# Mutating a minibinder against a TNase-like domain-containing protein

The target was a TNase-like domain-containing protein from Sphingobacteriaceae.

Target sequence: MKYITSGIFFLFFTTIAICQTWVTGKVIRIADGDTITLLDENKQQLKIRLYGIDCPERRQDYGMIARQFTADRCFRQVIRVEIKQADRYGRKVGIVILPNGKNLNKELLKAGLAWHYLSFDHSKEFADLERNAKQKRRGLWRMNKPVAPWLYRKHAA

Starting binder: QPLSDEELFKEFKESLKKNGGPKKAPAVAAAEASDDDDDYYSLGEGVSAEMLEDFIIRRREQLKAQQ

A model of the two together, with the target as the first chain:
């Protein structure tokens, strides 16, 4: 007498529907290089933080330059934002697509006006853009000892 | 004490006014100016972050050479 128990290996493949959330709006405020305010299609103000980067603070070296760079490209323009998450302050964190189709988050890194900040999913491309800006001594990488914004915030007041 | 980028930005904006730079509605912005995050620092048409960077670099080199 012989019992063959075939273990049913049920791979429960959960199809996660990847919900890409996009918002469209007019930029009505630039707080600093990585933080803007949109007026969306429903006339709601949305505070947007640029995903994966950290720009110098407004009073930090290169802070006003980074802010102006963002303003030059999107102030009073209609842009699209791919929302990645919300932060603990209620800001939407996302990728900004400019009217000319360029990725503002990447443009800031390429110009040496932002630090690469997070995410293994984006770490290679954003890291490469930051590395290239460092090698070419663009923007803030012209300074001898550039201070990361998260370190600057720790020692400010 | 060396000038910050923010102070040099104000100096750059003043030099643009002096030279007949682009006219924006700065009177409205100035009347509503505050210390809040809603301040607008746009340089207007024909000026750019690249021009601001060049100004700040040259100005810092000038100040360093005076020492």
């Amino acid at each position: 007498m012989k019992y063959i128990t075939s273990g049913i290996f049920f791979l429960f493949f959960t199809t996660i529907a990847i919900c890409q959330t996009w918002v469209t709006g007019k930029v009505i405020r630039i707080a600093d290089g990585d933080t803007i305010t949109l007026l969306d299609e429903n006339k709601q103000q949305l505070k947007i933080r640029l995903y994966g980067i950290d720009c110098p603070e407004r009073r930090q070296d290169y802070g006003m330059i980074a802010r102006q760079f963002t303003a030059d490209r999107c102030f009073r323009q209609v842009i699209r934002v791919e929302i990645k998450q919300a932060d603990r302050y209620g800001r939407k964190v996302g990728i900004v697509i400019l009217p000319n189709g360029k990725n503002l988050n990447k443009e800031l890194l390429k110009a040496g006006l932002a630090w690469h900040y997070l995410s293994f999913d984006h770490s290679k491309e954003f890291a490469d853009l930051e590395r290239n800006a460092k090698q070419k001594r663009r923007g803030l990488w012209r300074m001898n000892k550039p201070v990361a914004p998260w370190l600057y915030r720790k020692h400010a007041a | 004490q060396p000038l910050s980028d923010e102070e040099l930005f104000k100096e750059f904006k003043e030099s643009l006014k002096k030279n007949g730079g682009p006219k924006k509605a700065p009177a409205v912005a100035a009347a509503e100016a505050s210390d809040d995050d809603d301040d607008y620092y746009s340089l207007g048409e024909g000026v750019s972050a690249e021009m601001l960077e060049d100004f700040i670099i040259r100005r810092r080199e000038q100040l360093k050479a005076q020492q």

Every structure and effect described here was predicted by computer, and none was measured in a laboratory.

## Step 1: Glu50→Lys

Glu50, in the binder's third helix, formed a salt bridge with target Arg73 but lay near the similarly charged target Asp72. Reversing its charge was predicted to be neutral, so the starting binder remained the template, the design on which further mutations were made. The lysine lost the bridge and approached target Arg142, perhaps exchanging one repulsion for another.

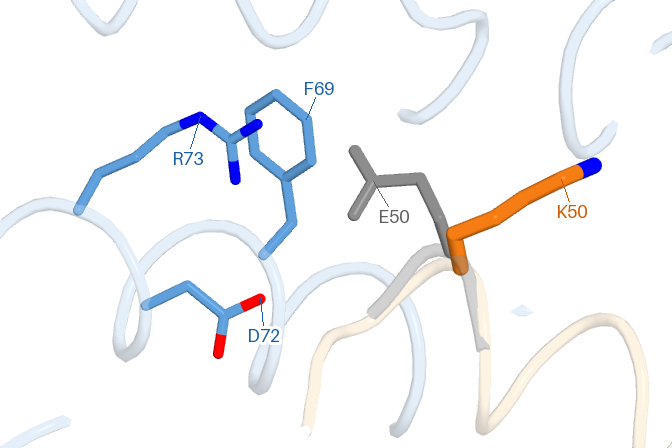
Glu50→Lys, with the old side chain in gray, the new one in orange, and target Phe69, Asp72 and Arg73 in blue. Dashes in these pictures mark polar contacts in a single prediction; some don't hold up in repeat predictions, and the text doesn't count them.

## Step 2: Asp5→Ser + Asp39→Glu

In the binder's first helix, Asp5 rested against another acid, target Asp61, and hydrogen-bonded to the backbone of target Tyr62. In its second helix, the backbone of Asp39 bonded to target Arg67. The double mutant outperformed the template in silico and replaced it.

Ser5 nestled against target Arg59 and Met64, hydrogen-bonding to the target backbone at Arg59, Gln60 and Met64. Binder Ser4 and Glu6 gained packing nearby, while Glu39 had no lasting contact. Relief of repulsion probably let the helix fit the target loop more closely, although neither mutation was tested alone.

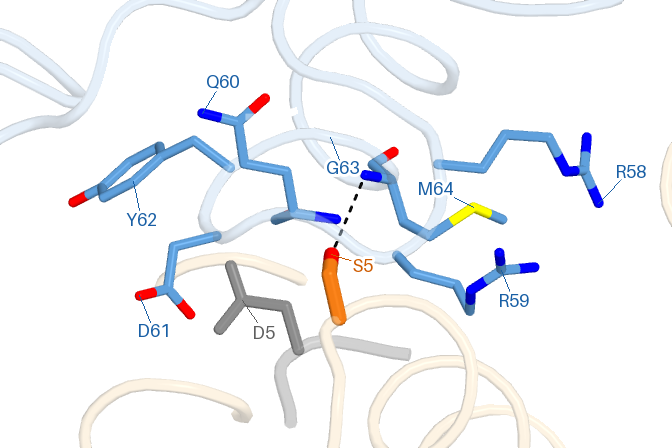
Asp5→Ser beside target residues Arg58 through Met64.

## Step 3: Tyr40→Asn

Tyr40, in the binder's second helix, had no stable partner on the target. Predicted affinity increased with asparagine, which was carried forward. Asn40 only grazed target Phe75 and Arg76, but its neighbor Tyr41 gained packing against target Arg29 and a backbone hydrogen bond to target Gln68. The benefit may therefore have been indirect, through better seating of Tyr41.

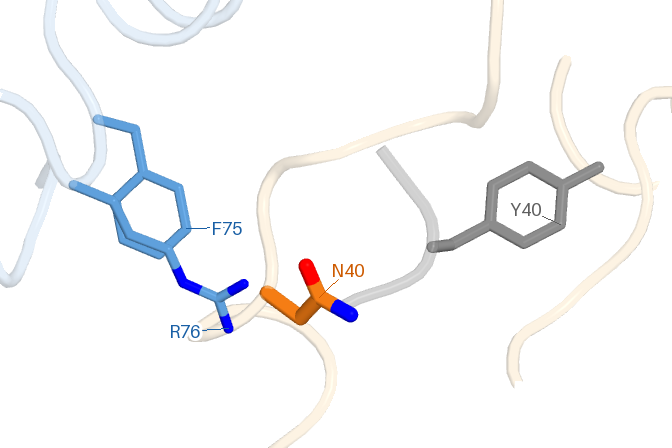
Tyr40→Asn near target Phe75 and Arg76, with the old binder overlaid on the new pose.

## Step 4: Phe9→Met

Phe9, in the binder's first helix, lay against target Met64. The methionine variant was predicted to bind worse and was dropped. Met9 still reached the same partner, but binder Ser4 lost its packing and Ser5 lost some hydrogen bonds. A flexible chain may have braced this end of the helix less well than a rigid ring.

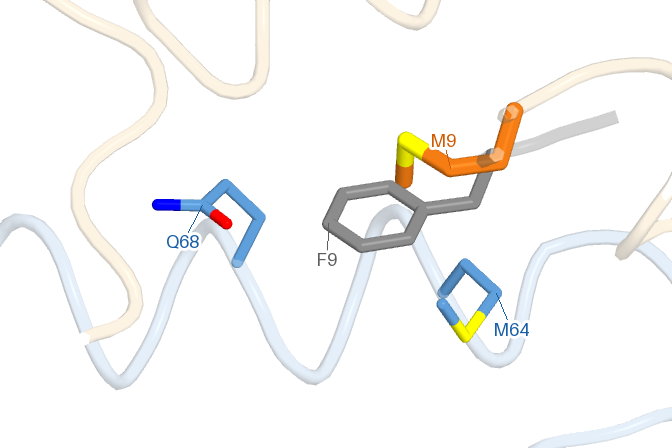
Phe9→Met with target Met64 and Gln68.

## Step 5: Phe9→Trp + Leu43→Ala

Binder Phe9 touched target Met64, and Leu43, in a binder loop, touched target Gln68. Together, the mutations were predicted to be strongly deleterious, and neither was kept. Trp9 retained its partner, whereas Ala43 only brushed target Ala71 and Asp72. Binder Ser5 and Tyr41 both lost contacts. The larger ring, the smaller loop residue or both may have unsettled these anchors.

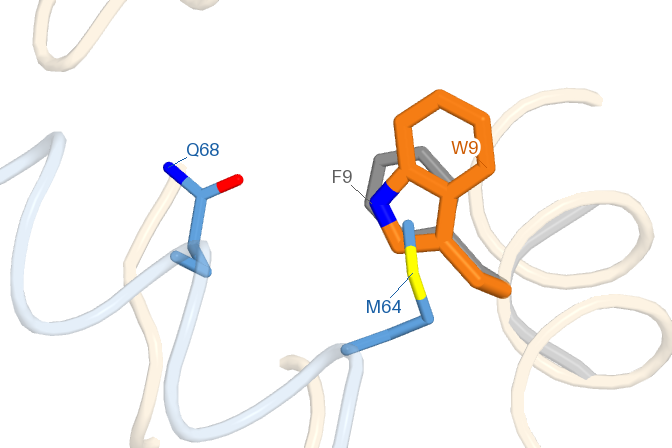
Phe9→Trp with target Met64 and Gln68.

## Step 6: Ser5→Asp + Glu53→Pro

Binder Ser5 gripped the target backbone around Arg59. Glu53, in the third helix, hydrogen-bonded to target Tyr62 and leaned on it and target Ile65. Predicted affinity decreased sharply, and the template stood. The variant could not be placed reliably, so its contacts were unknown. Aspartate plausibly restored the repulsion with target Asp61, while proline would remove a hydrogen-bonding side chain and could distort the helix.

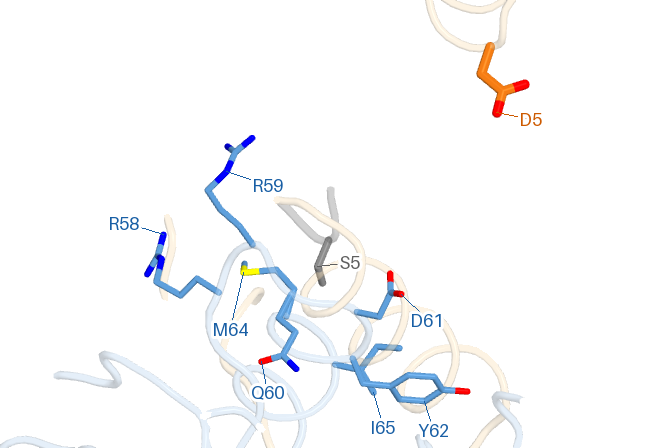
Ser5→Asp, overlaid on the earlier pose, near target Arg59, Asp61 and Met64.

## Step 7: Glu6→Asp + Ala49→Glu

Glu6, in the binder's first helix, formed salt bridges with target Arg58 and Arg59. Ala49, in the third, sat against target Gln68 and Phe69, its backbone bonded to target Asp72. This variant greatly underperformed in silico and was discarded.

The shorter Asp6 lost the bridges. Glu49 paired with target Arg73 in place of binder Glu50, but also came close to the acidic target Asp72. Shortened reach at one site, or added bulk and charge at the other, could explain the result.

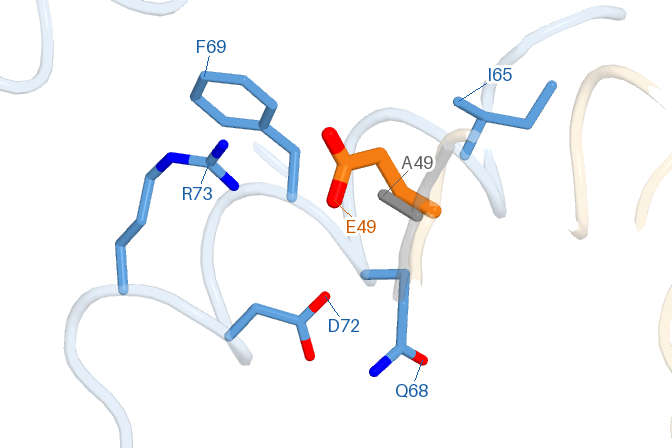
Ala49→Glu among target Ile65, Gln68, Phe69, Asp72 and Arg73.

## Step 8: Pro2→Arg + Ser4→Thr

In the binder's N-terminal loop, Pro2 made no persistent contact, and Ser4 rested on target Arg59. The pair was expected to enhance affinity, and the variant became the template. Arg2 formed a salt bridge with target Asp61, while Thr4 preserved the existing packing. The new charge pair seemed the likelier cause, but the two contributions were not separated.

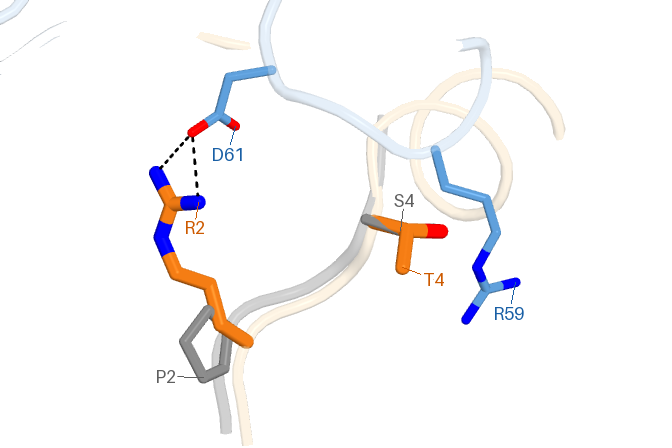
Pro2→Arg + Ser4→Thr with target Arg59 and Asp61.

## Step 9: Leu43→Tyr + Glu50→Val

In this template, binder Leu43 only skimmed target Gln68, and Glu50 no longer had a regular partner. The double mutant was predicted to bind much worse and was set aside.

Tyr43 hydrogen-bonded to target Arg67 and Gln68 and reached target Phe75, while Val50 stayed unengaged. However, the binder shifted, costing Ser5 its packing and Tyr41 its bond to the backbone of target Ile30. The new contacts may have come at the expense of more valuable ones.

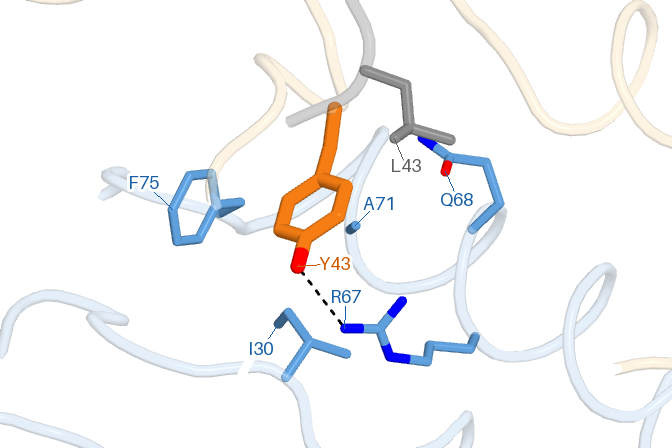
Leu43→Tyr near target Arg67, Gln68 and Phe75, with the old binder overlaid on the new pose.

## Step 10: Pro26→Ala

Pro26 occupied a binder loop without engaging the target. Predicted affinity was essentially unchanged, as was the template. Alanine found no partner either, suggesting that proline's rigidity mattered little here.

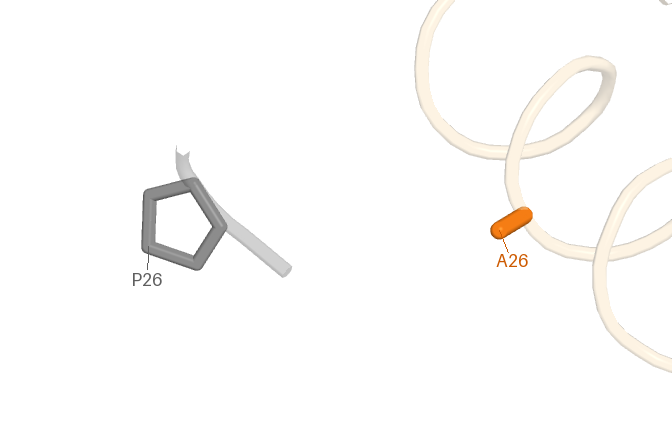
Pro26→Ala, with the old binder overlaid on the new pose and no target residue nearby.

## Step 11: Ser42→Val

Binder loop residue Ser42 made glancing contact with target Phe75. Valine performed about equally in silico and was not adopted. It lightly touched target Gln68 in a shifted pose, where binder Val28 met target Arg76 but binder Tyr41 lost its backbone bond to target Gln68. Gain and loss may have canceled.

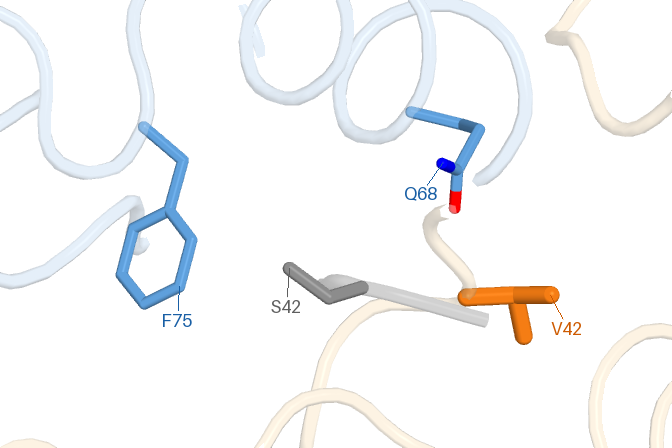
Ser42→Val with target Gln68 and Phe75.

## Step 12: Tyr41→Ser + Arg60→Ala

Tyr41, in the binder's second helix, lay among target Arg29, Ile30, Arg67, Ala71 and Phe75, with hydrogen bonds to target Ile30 and Gln68. Arg60, in the third, formed a salt bridge with target Asp61. The mutations were expected to reduce affinity greatly and were not retained.

Neither small replacement held on to the target, and new packing of binder Leu43 against target Ala71 and Phe75 evidently did not compensate. Loss of the aromatic anchor, the bridge or both was probably responsible.

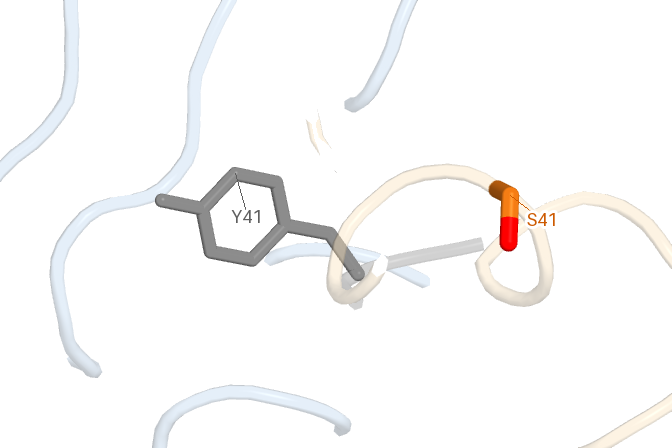
Tyr41→Ser, with the old binder overlaid on the new pose and no target residue close enough to show.

## Step 13: Leu52→Ser + Ile56→Phe

Leu52 and Ile56, a turn apart in the binder's third helix, both covered target Ile65, and the leucine also touched target Met64. Predicted affinity decreased steeply, so the template was kept. No dependable binding pose emerged. Serine may have left the nonpolar patch poorly covered, and phenylalanine may have crowded it.

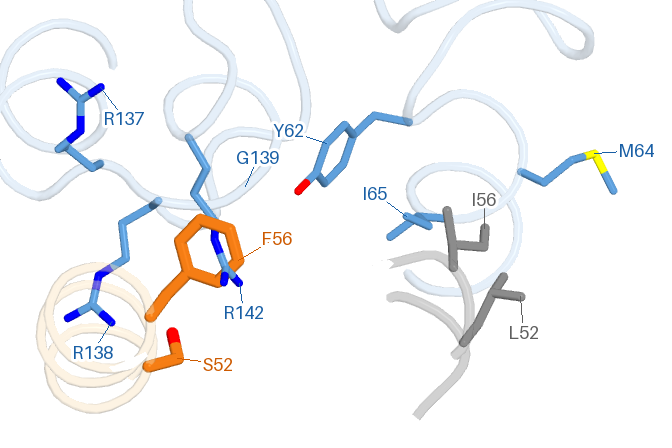
Leu52→Ser + Ile56→Phe, overlaid on the earlier pose, near target Tyr62, Met64, Ile65 and Arg142.

## Step 14: Ser34→Glu

Ser34, in a binder loop, had no sustained contact with the target. Glutamate was predicted to be neutral and was not carried forward. It too went unpaired, which probably left its charge with little influence.

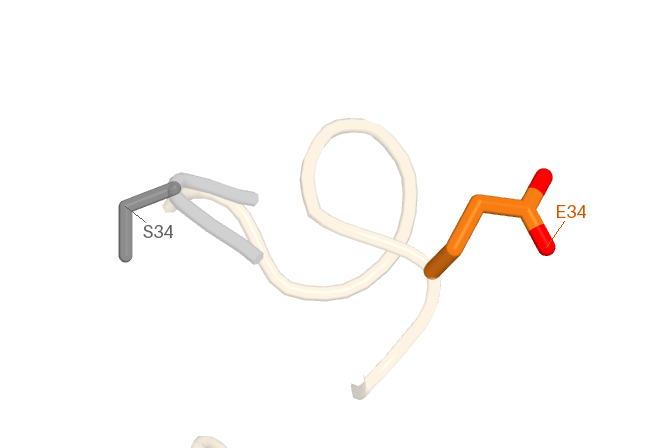
Ser34→Glu, with the old binder overlaid on the new pose and no target residue in range.

## Step 15: Ser34→Glu + Arg58→Lys

Neither Ser34 nor the binder's own Arg58, in the third helix, engaged the target consistently. The variant was predicted to bind about as well as the template, which stayed in place. Both replacements also lacked partners, consistent with tolerant sites outside the interface.

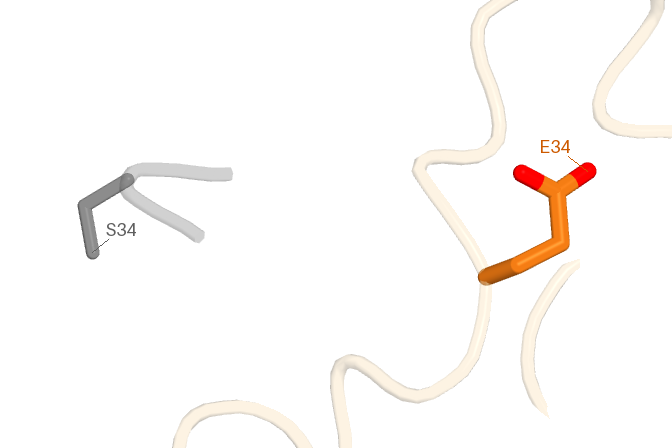
Ser34→Glu in the double mutant, with the old binder overlaid on the new pose and no target residue nearby.

## Step 16: Ala49→Lys + Glu50→Leu

Binder Ala49 fitted against target Gln68 and Phe69, while Glu50 was unpaired. The combination underperformed severely in silico and was rejected. Its position on the target was uncertain, so contacts offered no explanation. As in step 7, a long side chain at position 49 may have hindered close helix packing, though a second mutation was present each time.

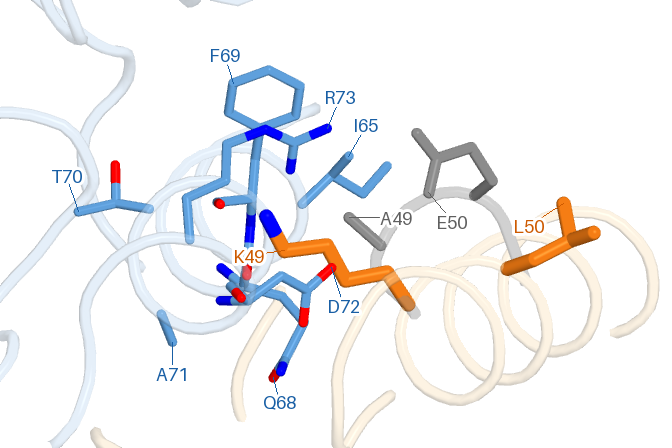
Ala49→Lys + Glu50→Leu, overlaid on the earlier pose, near target Gln68, Phe69, Asp72 and Arg73.

## The resulting design

The best design carried Pro2→Arg + Ser4→Thr + Asp5→Ser + Asp39→Glu + Tyr40→Asn. It was predicted to bind far better than the starting binder, with a confidently modelled interface.

Final sequence: QRLTSEELFKEFKESLKKNGGPKKAPAVAAAEASDDDDENYSLGEGVSAEMLEDFIIRRREQLKAQQ

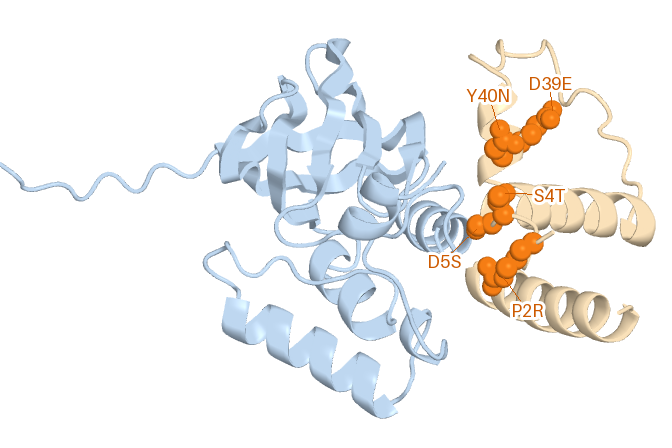
The final complex, with the target in pale blue, the binder in pale orange and the mutated side chains as orange spheres.

## What the target wanted from a binder

At the target's Arg58–Asp61 loop, the predictions favored complementary charges and backbone hydrogen bonds: arginine at binder positions 2 and 60, a long acid at 6, and a small, neutral serine at 5. Over target Met64 and Ile65, they favored the binder's nonpolar Phe9, Leu52 and Ile56. Binder Tyr41 supplied a hydrogen-bonding aromatic anchor, better seated with asparagine at 40. Compact Ala49 lay close to the target helix, and Glu53 linked target Tyr62 and Arg142.

The predictions disfavored methionine at binder position 9. On the weaker evidence of paired mutations, they also argued against an acid at 5, a shorter acid at 6, long charged residues at 49, proline at 53, truncation at 41 and 60, and resizing the side chains at 9, 43, 52 and 56. New contacts were best sought where they left Ser5 and Tyr41 undisturbed.